Q: The target is a NACHT-NTPase and P-loop NTPases N-terminal domain-containing protein from Bipolaris, possibly just one domain of it: MAEGLAAVGVVASIAQLVDFSAKVILRLKEFHSLVEELPISLRHVSSELPVLSTTLESICQNLKVNPADSKLEAALLLVVSKCHEQIAQLDAIIVKTLPTADDKWLAKSKKAIGSLQREDKVENTTKILRNYIATLTFYHTVTLSAIQPLKG

The starting design is a 90-residue minibinder: NKIKKIEEVIETLVNIFQIFAFNPPEEAKKEYEERYGGVDPKIVIQALKIILKKLEKKYDEAADAGDDEKEERIKKMIKITKKILKFLSS

This is the structural model for those sequences.
Amino acid sequence: MAEGLAAVGVVASIAQLVDFSAKVILRLKEFHSLVEELPISLRHVSSELPVLSTTLESICQNLKVNPADSKLEAALLLVVSKCHEQIAQLDAIIVKTLPTADDKWLAKSKKAIGSLQREDKVENTTKILRNYIATLTFYHTVTLSAIQPLKG
Amino acid sequence: NKIKKIEEVIETLVNIFQIFAFNPPEEAKKEYEERYGGVDPKIVIQALKIILKKLEKKYDEAADAGDDEKEERIKKMIKITKKILKFLSS
Repeated sequence: MAEGLAAVGVVASIAQLVDFSAKVILRLKEFHSLVEELPISLRHVSSELPVLSTTLESICQNLKVNPADSKLEAALLLVVSKCHEQIAQLDAIIVKTLPTADDKWLAKSKKAIGSLQREDKVENTTKILRNYIATLTFYHTVTLSAIQPLKG
Repeated sequence: NKIKKIEEVIETLVNIFQIFAFNPPEEAKKEYEERYGGVDPKIVIQALKIILKKLEKKYDEAADAGDDEKEERIKKMIKITKKILKFLSS
């Protein structure tokens, strides 16, 4: 078993999620370039993943300077892990829907139409993902509000 | 010390936020009572009111900057925070 993947801390998990999110952002841009209009759920994801990446980078920098205790670190790791899981589920749907460079016109149209049939699954996964993103942003806001004044 | 107590407060607030973010209102109320029914709700209300003020300031800043994505994200956090406050104040 790959030791690096099995024994990650919260900082390593955040770095992995940032890298993966960048990959998914690129897939969404490619998908958008091949279809007339993104489904509304994917539009929300496309706008929120860059924000998630920025928030995660800020959290990571703060943890390097101000390490969290084990309880807070475990809670954060769980949220990051769940966020990663949801993004991976969305990426799998995008990959199945995305036309390839070799697809003919008809196959491209069928892949785009197929995304409409999976809209409920995308919508549900997106709602769960947005809740985890909101949770991470809430954590960051609370942490900055509570810890920074203590230094003064 | 103060940092450890603050981290415990942060963990608690994040857990409560998750309960209300991920569950329908009746399920959220039930899970909150199971986990935090023994905690004085005035303490949670006070902390959330402080956080709400900070979120509203960040919302105004995002609106002034024209950052629609940040604005919508903060609005969602405000909505969830207000939902918790409404429940605890009833």

Where do they meet?

A: Mainly along a target helix bearing Asn131, Ala134, Thr135, Thr137, Phe138, Tyr139, Thr141 and Val142, a largely uncharged surface. The target's Asp69, Lys71 and Leu72 lie at one edge of the site, and its Ser47 and Val51 at another. The binder covers this area with helices 1, 3 and 4. All structures and binding effects here come from computation, not measurement. Each variant is compared with the reference, the best design so far.

Q: The binder's Phe17, in helix 1, rests against the target's Ala134, Thr135 and Phe138. What does F17M do?

A: It is predicted to weaken binding greatly, and no reliable binding position emerges. Methionine is hydrophobic too, but its flexible chain probably cannot stand in for a broad, rigid ring.

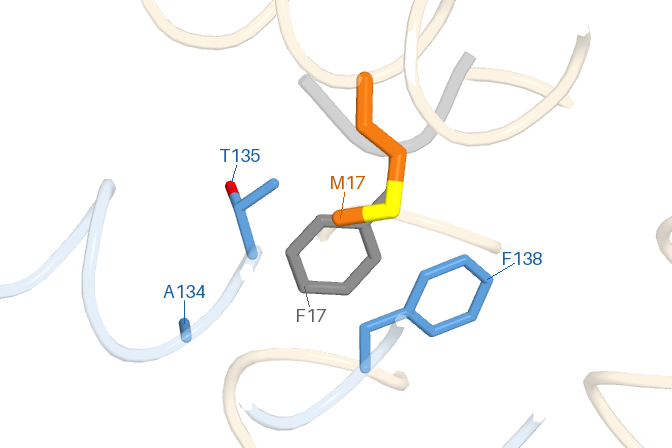
F17M beside the target's Ala134, Thr135 and Phe138, with the old side chain gray, the new one orange and target residues blue. Here and below, any dashes link polar atoms that lie close in one sampled model; the text goes by what most predictions agree on, which may be fewer bonds.

Q: Take V14I, I51L and K54F together. In helix 1, Val14 touches the target's Phe138 and Tyr139. In helix 3, Ile51 touches its Phe138 and Val142, and Lys54 its Ser145.

A: The combination is predicted to impair binding severely, leaving the binder's placement uncertain. Added bulk or altered branching may crowd the interface, but no single replacement can be blamed.

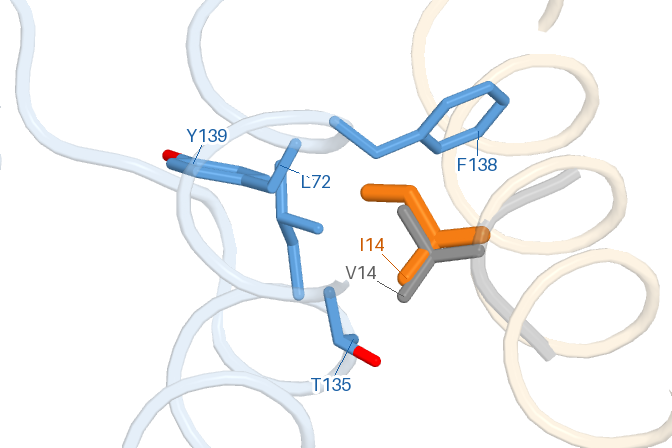
V14I, with the variant laid onto the reference's pose, near the target's Leu72, Thr135, Phe138 and Tyr139.

Q: What about K54H alone, at that same contact with the target's Ser145?

A: This is predicted to weaken binding sharply, with no dependable model of the complex. Both histidine and phenylalanine put a ring here, so lysine's flexible reach or positive charge may matter.

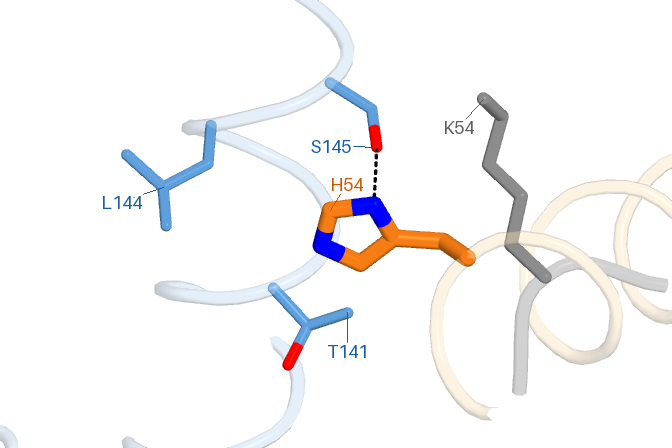
K54H with the target's Thr141, Leu144 and Ser145.

Q: Ile50, in helix 3, has no consistent contact with the target. How does I50K fare?

A: It is predicted to improve binding and becomes the reference. Lys50 also stays clear of the target, while the binder's Leu55 gains contact with the target's Thr141. The effect may be indirect, perhaps a small shift in how helix 3 sits.

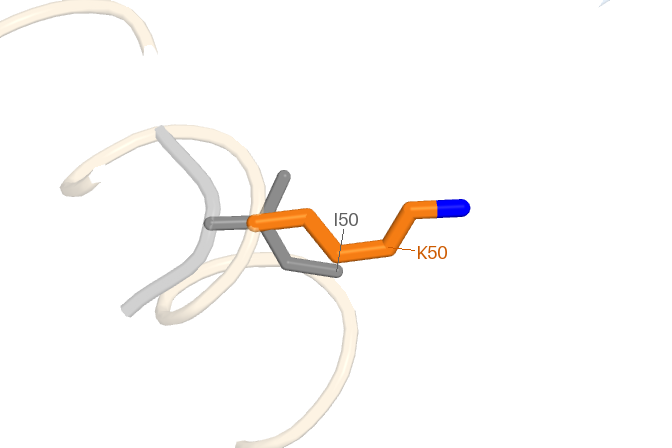
I50K, with no target residue close enough to draw.

Q: Leu13, in helix 1, grazes the target's Phe138 and Val142. What happens with L13Y?

A: Binding is predicted to weaken drastically, and the binder finds no convincing position. Light contact need not mean spare room: tyrosine is probably too large or too polar for this hydrophobic spot.

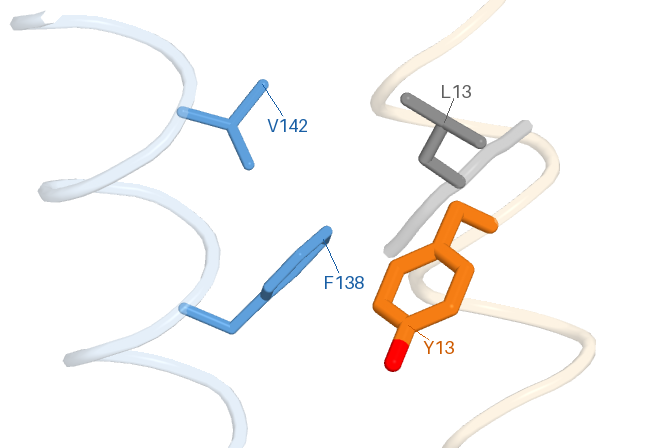
L13Y next to the target's Phe138 and Val142.

Q: And E7N? Glu7, in helix 1, touches the target's Ala68, Asp69 and Leu72. It hydrogen-bonds to the backbone of Asp69, close to that residue's negative charge.

A: The replacement is predicted to strengthen binding, so it joins I50K in the reference. Asn7 keeps the Asp69 and Leu72 contacts without the hydrogen bond. The binder's Ile10, Leu13 and Lys76 gain contact with the target's Thr143, Phe138 and Asn131, respectively. Relief of charge repulsion probably outweighs the lost bond.

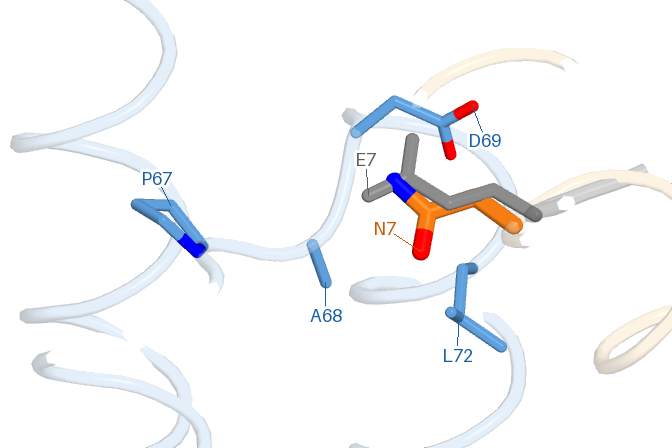
E7N among the target's Pro67, Ala68, Asp69 and Leu72.

Q: Consider I51F, K58Q and E69V. In helix 3, Ile51 meets the target's Phe138 and Val142, and Lys58 brushes its Thr141. The binder's Glu69, in helix 4, hydrogen-bonds to the target's Ser47.

A: Together they are predicted to impair binding. Phe51 keeps Phe138 but trades Val142 for Thr141, Gln58 loses touch, and Val69 meets Ser47 without the hydrogen bond. The binder's Lys76 also leaves the target's Ala134. A bulky ring at 51 could be the cause, though the effects cannot be separated.

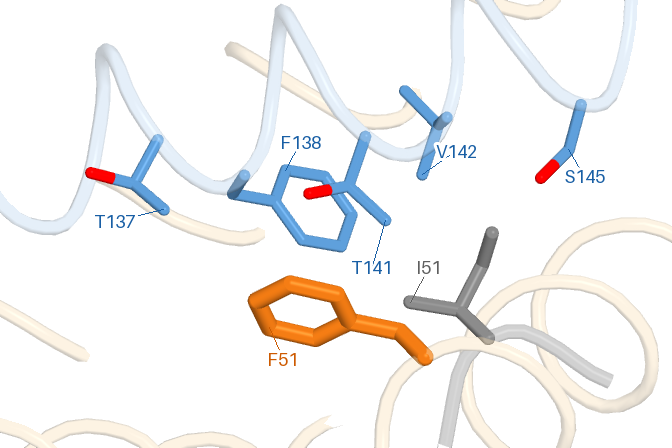
I51F with the target's Thr137, Phe138, Thr141, Val142 and Ser145.

Q: Back at Phe17, against the target's Ala134, Thr135 and Phe138, what does F17L give?

A: It is predicted to weaken binding heavily, and no trustworthy complex forms. Like methionine, leucine is hydrophobic without being aromatic, which suggests that the flat ring itself matters.

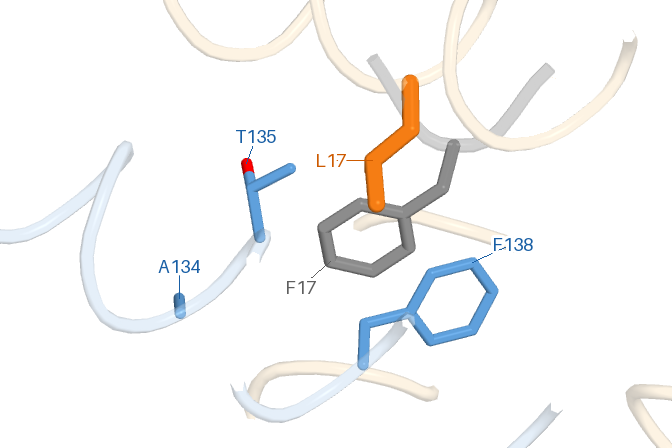
F17L beside the target's Ala134, Thr135 and Phe138.

Q: The binder's Phe22 lies against the target's Asn131 and Tyr132. What is the effect of F22Y?

A: This replacement is predicted to impair binding greatly, leaving the binder's position unresolved. Tyrosine adds only a hydroxyl, which may lack room or be buried without a hydrogen-bond partner.

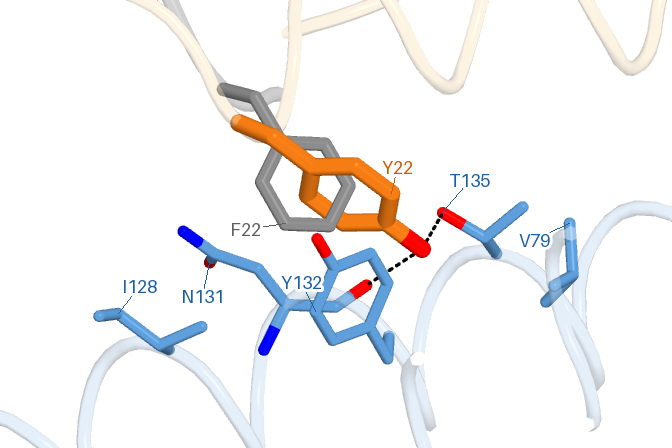
F22Y near the target's Val79, Ile128, Asn131, Tyr132 and Thr135.

Q: What of K4E, N7L and L55F? In helix 1, Lys4 skims the target's Asp69, and Asn7 touches its Asp69 and Leu72. In helix 3, Leu55 lightly meets its Thr141.

A: The set is predicted to weaken binding. Glu4 makes no lasting contact, Leu7 only grazes the target's Pro67, Asp69, Leu72 and Ile147, and Phe55 lies against its Phe138 and Thr141. The binder's Glu69 loses the target's Ser47. Restoring negative charge near Asp69 or losing asparagine's closer fit might contribute, but neither is isolated.

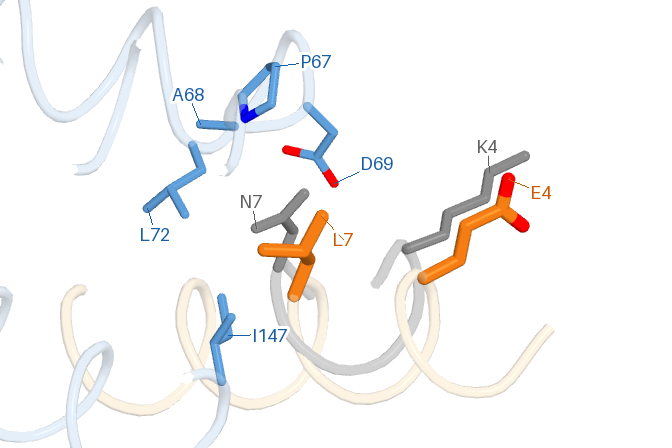
N7L and K4E with the target's Pro67, Ala68, Asp69, Leu72 and Ile147.

Q: The binder's Leu48, in helix 3, just reaches the target's Phe138. How does L48V compare?

A: Predicted binding is about the same, and the reference stands. The shorter valine falls out of contact, so that light touch probably contributes little.

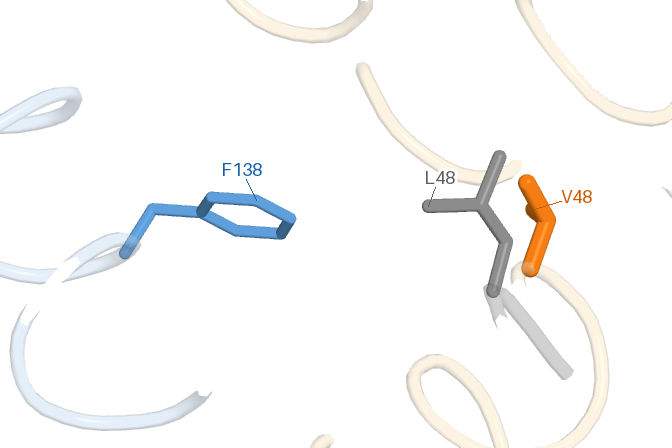
L48V with the target's Phe138.

Q: What does F17Y do where Phe17 meets the target's Ala134, Thr135 and Phe138?

A: It is predicted to impair binding, though less drastically than methionine or leucine. Tyr17 holds Thr135 and Phe138 but loses Ala134. The binder's Leu13 also slips off Phe138, and its Lys76 off the target's Asn131 and Ala134. The ring probably preserves the overall fit, while the hydroxyl disturbs nearby packing.

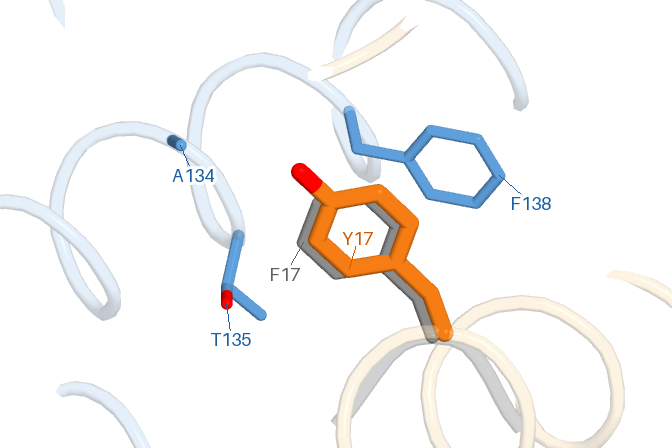
F17Y beside the target's Ala134, Thr135 and Phe138.

Q: Met77, in helix 4, sits against the target's Thr137 and Phe138. What comes of M77L?

A: Binding is predicted to improve, and Leu77 enters the reference. It contacts the target's Ala134 and Thr137, although the binder's Glu69 and Lys76 loosen against Ser47 and Asn131, respectively. A compact, less flexible side chain may nestle better against these small residues.

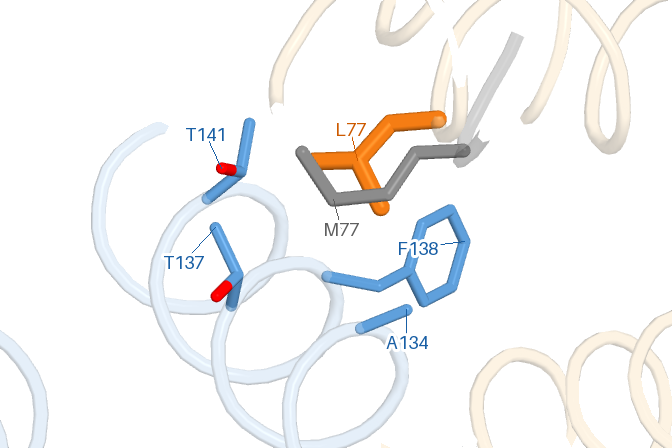
M77L with the target's Ala134, Thr137, Phe138 and Thr141.

Q: The binder's Glu69 now only brushes the target's Ser47. What about E69G?

A: Binding is predicted to stay essentially unchanged, so the reference keeps glutamate. Glycine makes no regular contact, suggesting that this peripheral side chain is dispensable.

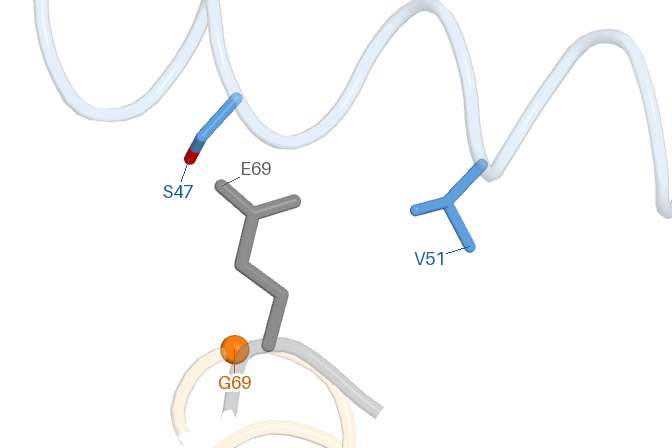
E69G near the target's Ser47 and Val51.

Q: Suppose Q18Y, K58S and E69R come together. Gln18, in helix 1, touches the target's Thr135. The binder's Lys58 grazes the target's Thr141 and Leu144, and Glu69 grazes its Ser47.

A: That variant is predicted to weaken binding. Tyr18 meets the target's Tyr132 instead of Thr135, Ser58 is out of reach, and Arg69 still skims Ser47. Giving up Thr135 or shortening Lys58 may be costly, but the blame cannot be assigned.

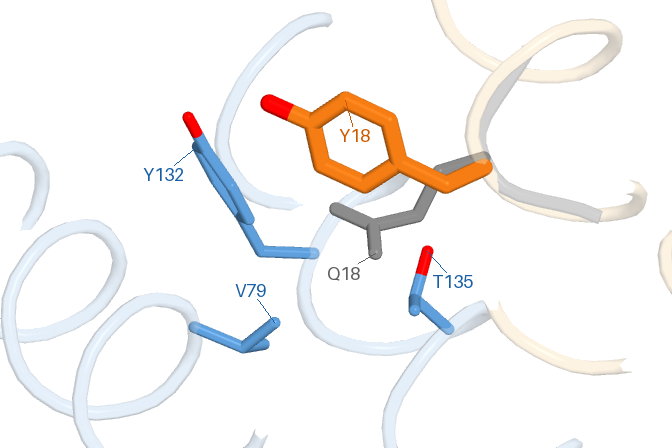
Q18Y with the target's Val79, Tyr132 and Thr135.

Q: The binder's Glu72, in helix 4, starts with a salt bridge to the target's Arg130 but has no stable contact in the current reference. What does E72R do?

A: It is predicted to leave binding much as it is, and is not kept. Arg72 does not engage the target either. Tolerance of a reversed charge suggests that the salt bridge is not essential.

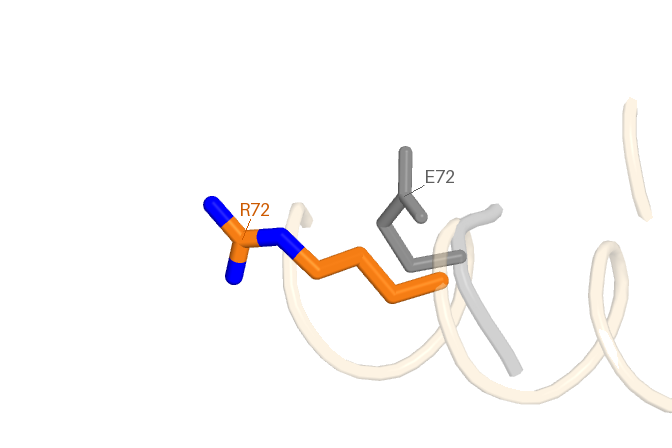
E72R, with no target residue near enough to show.

Q: Next to it, Arg73 touches the target's Val51. How does R73Y turn out?

A: Predicted binding hardly changes, so the reference stays. Yet Tyr73 contacts the target's Glu48, Val51, Ile133 and Thr137, hydrogen-bonding to Thr137 and the backbone of Ile133. The binder's Glu69 regains Ser47, while its Lys76 loses Ala134. The cost of taking polar groups out of water may cancel the gains.

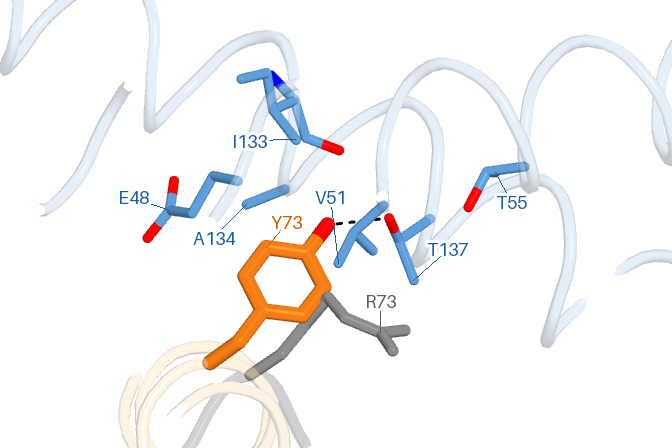
R73Y among the target's Glu48, Val51, Thr55, Ile133, Ala134 and Thr137.

Q: And I51T, R73L and K83R? The binder's Ile51 now touches the target's Val142, Arg73 touches the target's Val51, and Lys83, in helix 4, has no consistent partner.

A: Together they are predicted to strengthen binding, and the variant becomes the reference. Thr51 meets the target's Phe138, Thr141 and Val142, Leu73 meets its Ala134 and Thr137, and Arg83 stays clear. The binder's Leu48 settles against Phe138, and its Lys54 moves from Ser145 to Thr141 and Leu144. Smaller side chains at 51 and 73 may let the helices sit closer, though no replacement earns the credit alone.

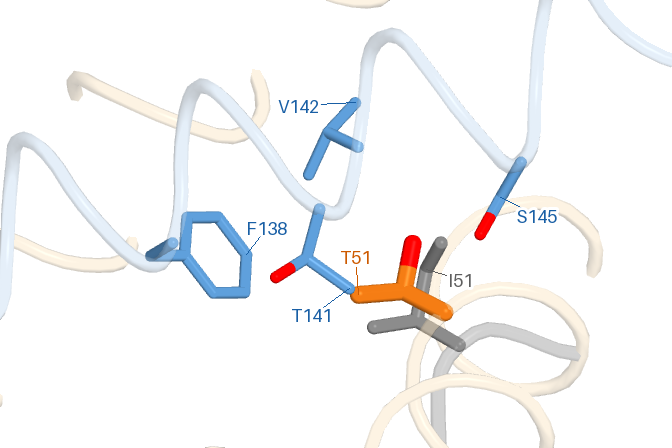
I51T with the target's Phe138, Thr141, Val142 and Ser145.

Q: Which design is best overall?

A: That last variant, carrying E7N, I50K, I51T, R73L, M77L and K83R. It is predicted to improve binding greatly over the start, with a confidently modelled interface.

Its sequence is: NKIKKINEVIETLVNIFQIFAFNPPEEAKKEYEERYGGVDPKIVIQALKKTLKKLEKKYDEAADAGDDEKEELIKKLIKITKRILKFLSS

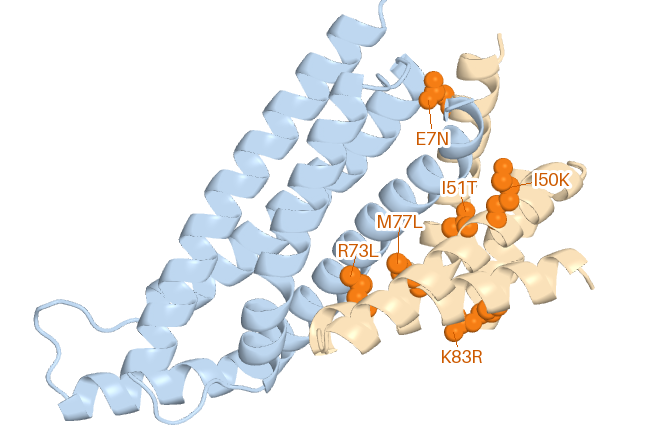
The final complex, with the target pale blue, the binder pale orange and side chains that differ from the start as orange spheres.

Q: What does this target want from a binder?

A: The predictions favor close, mostly hydrophobic packing around the target's Phe138. On the binder, that means phenylalanine at 17 against Ala134, Thr135 and Phe138, phenylalanine at 22 against Asn131 and Tyr132, and leucine at 13 against Phe138 and Val142. The binder's Ile10 and Val14 extend this surface over the target's Tyr139, while the Ala21 backbone and Lys76 hydrogen-bond to its Asn131.

They also favor neutral, polar asparagine at binder position 7, leucine at 77, and flexible lysine at 54. Lysine at 50 appears to help indirectly. Threonine at 51 and leucine at 73 are supported only as part of a combination, while 48, 69 and 72 tolerate some change.

The predictions argue against tyrosine at binder positions 13, 17 and 22, losing the ring at 17, adding one at 54, and placing negative charge beside the target's Asp69. Extra contacts alone do not ensure better predicted binding.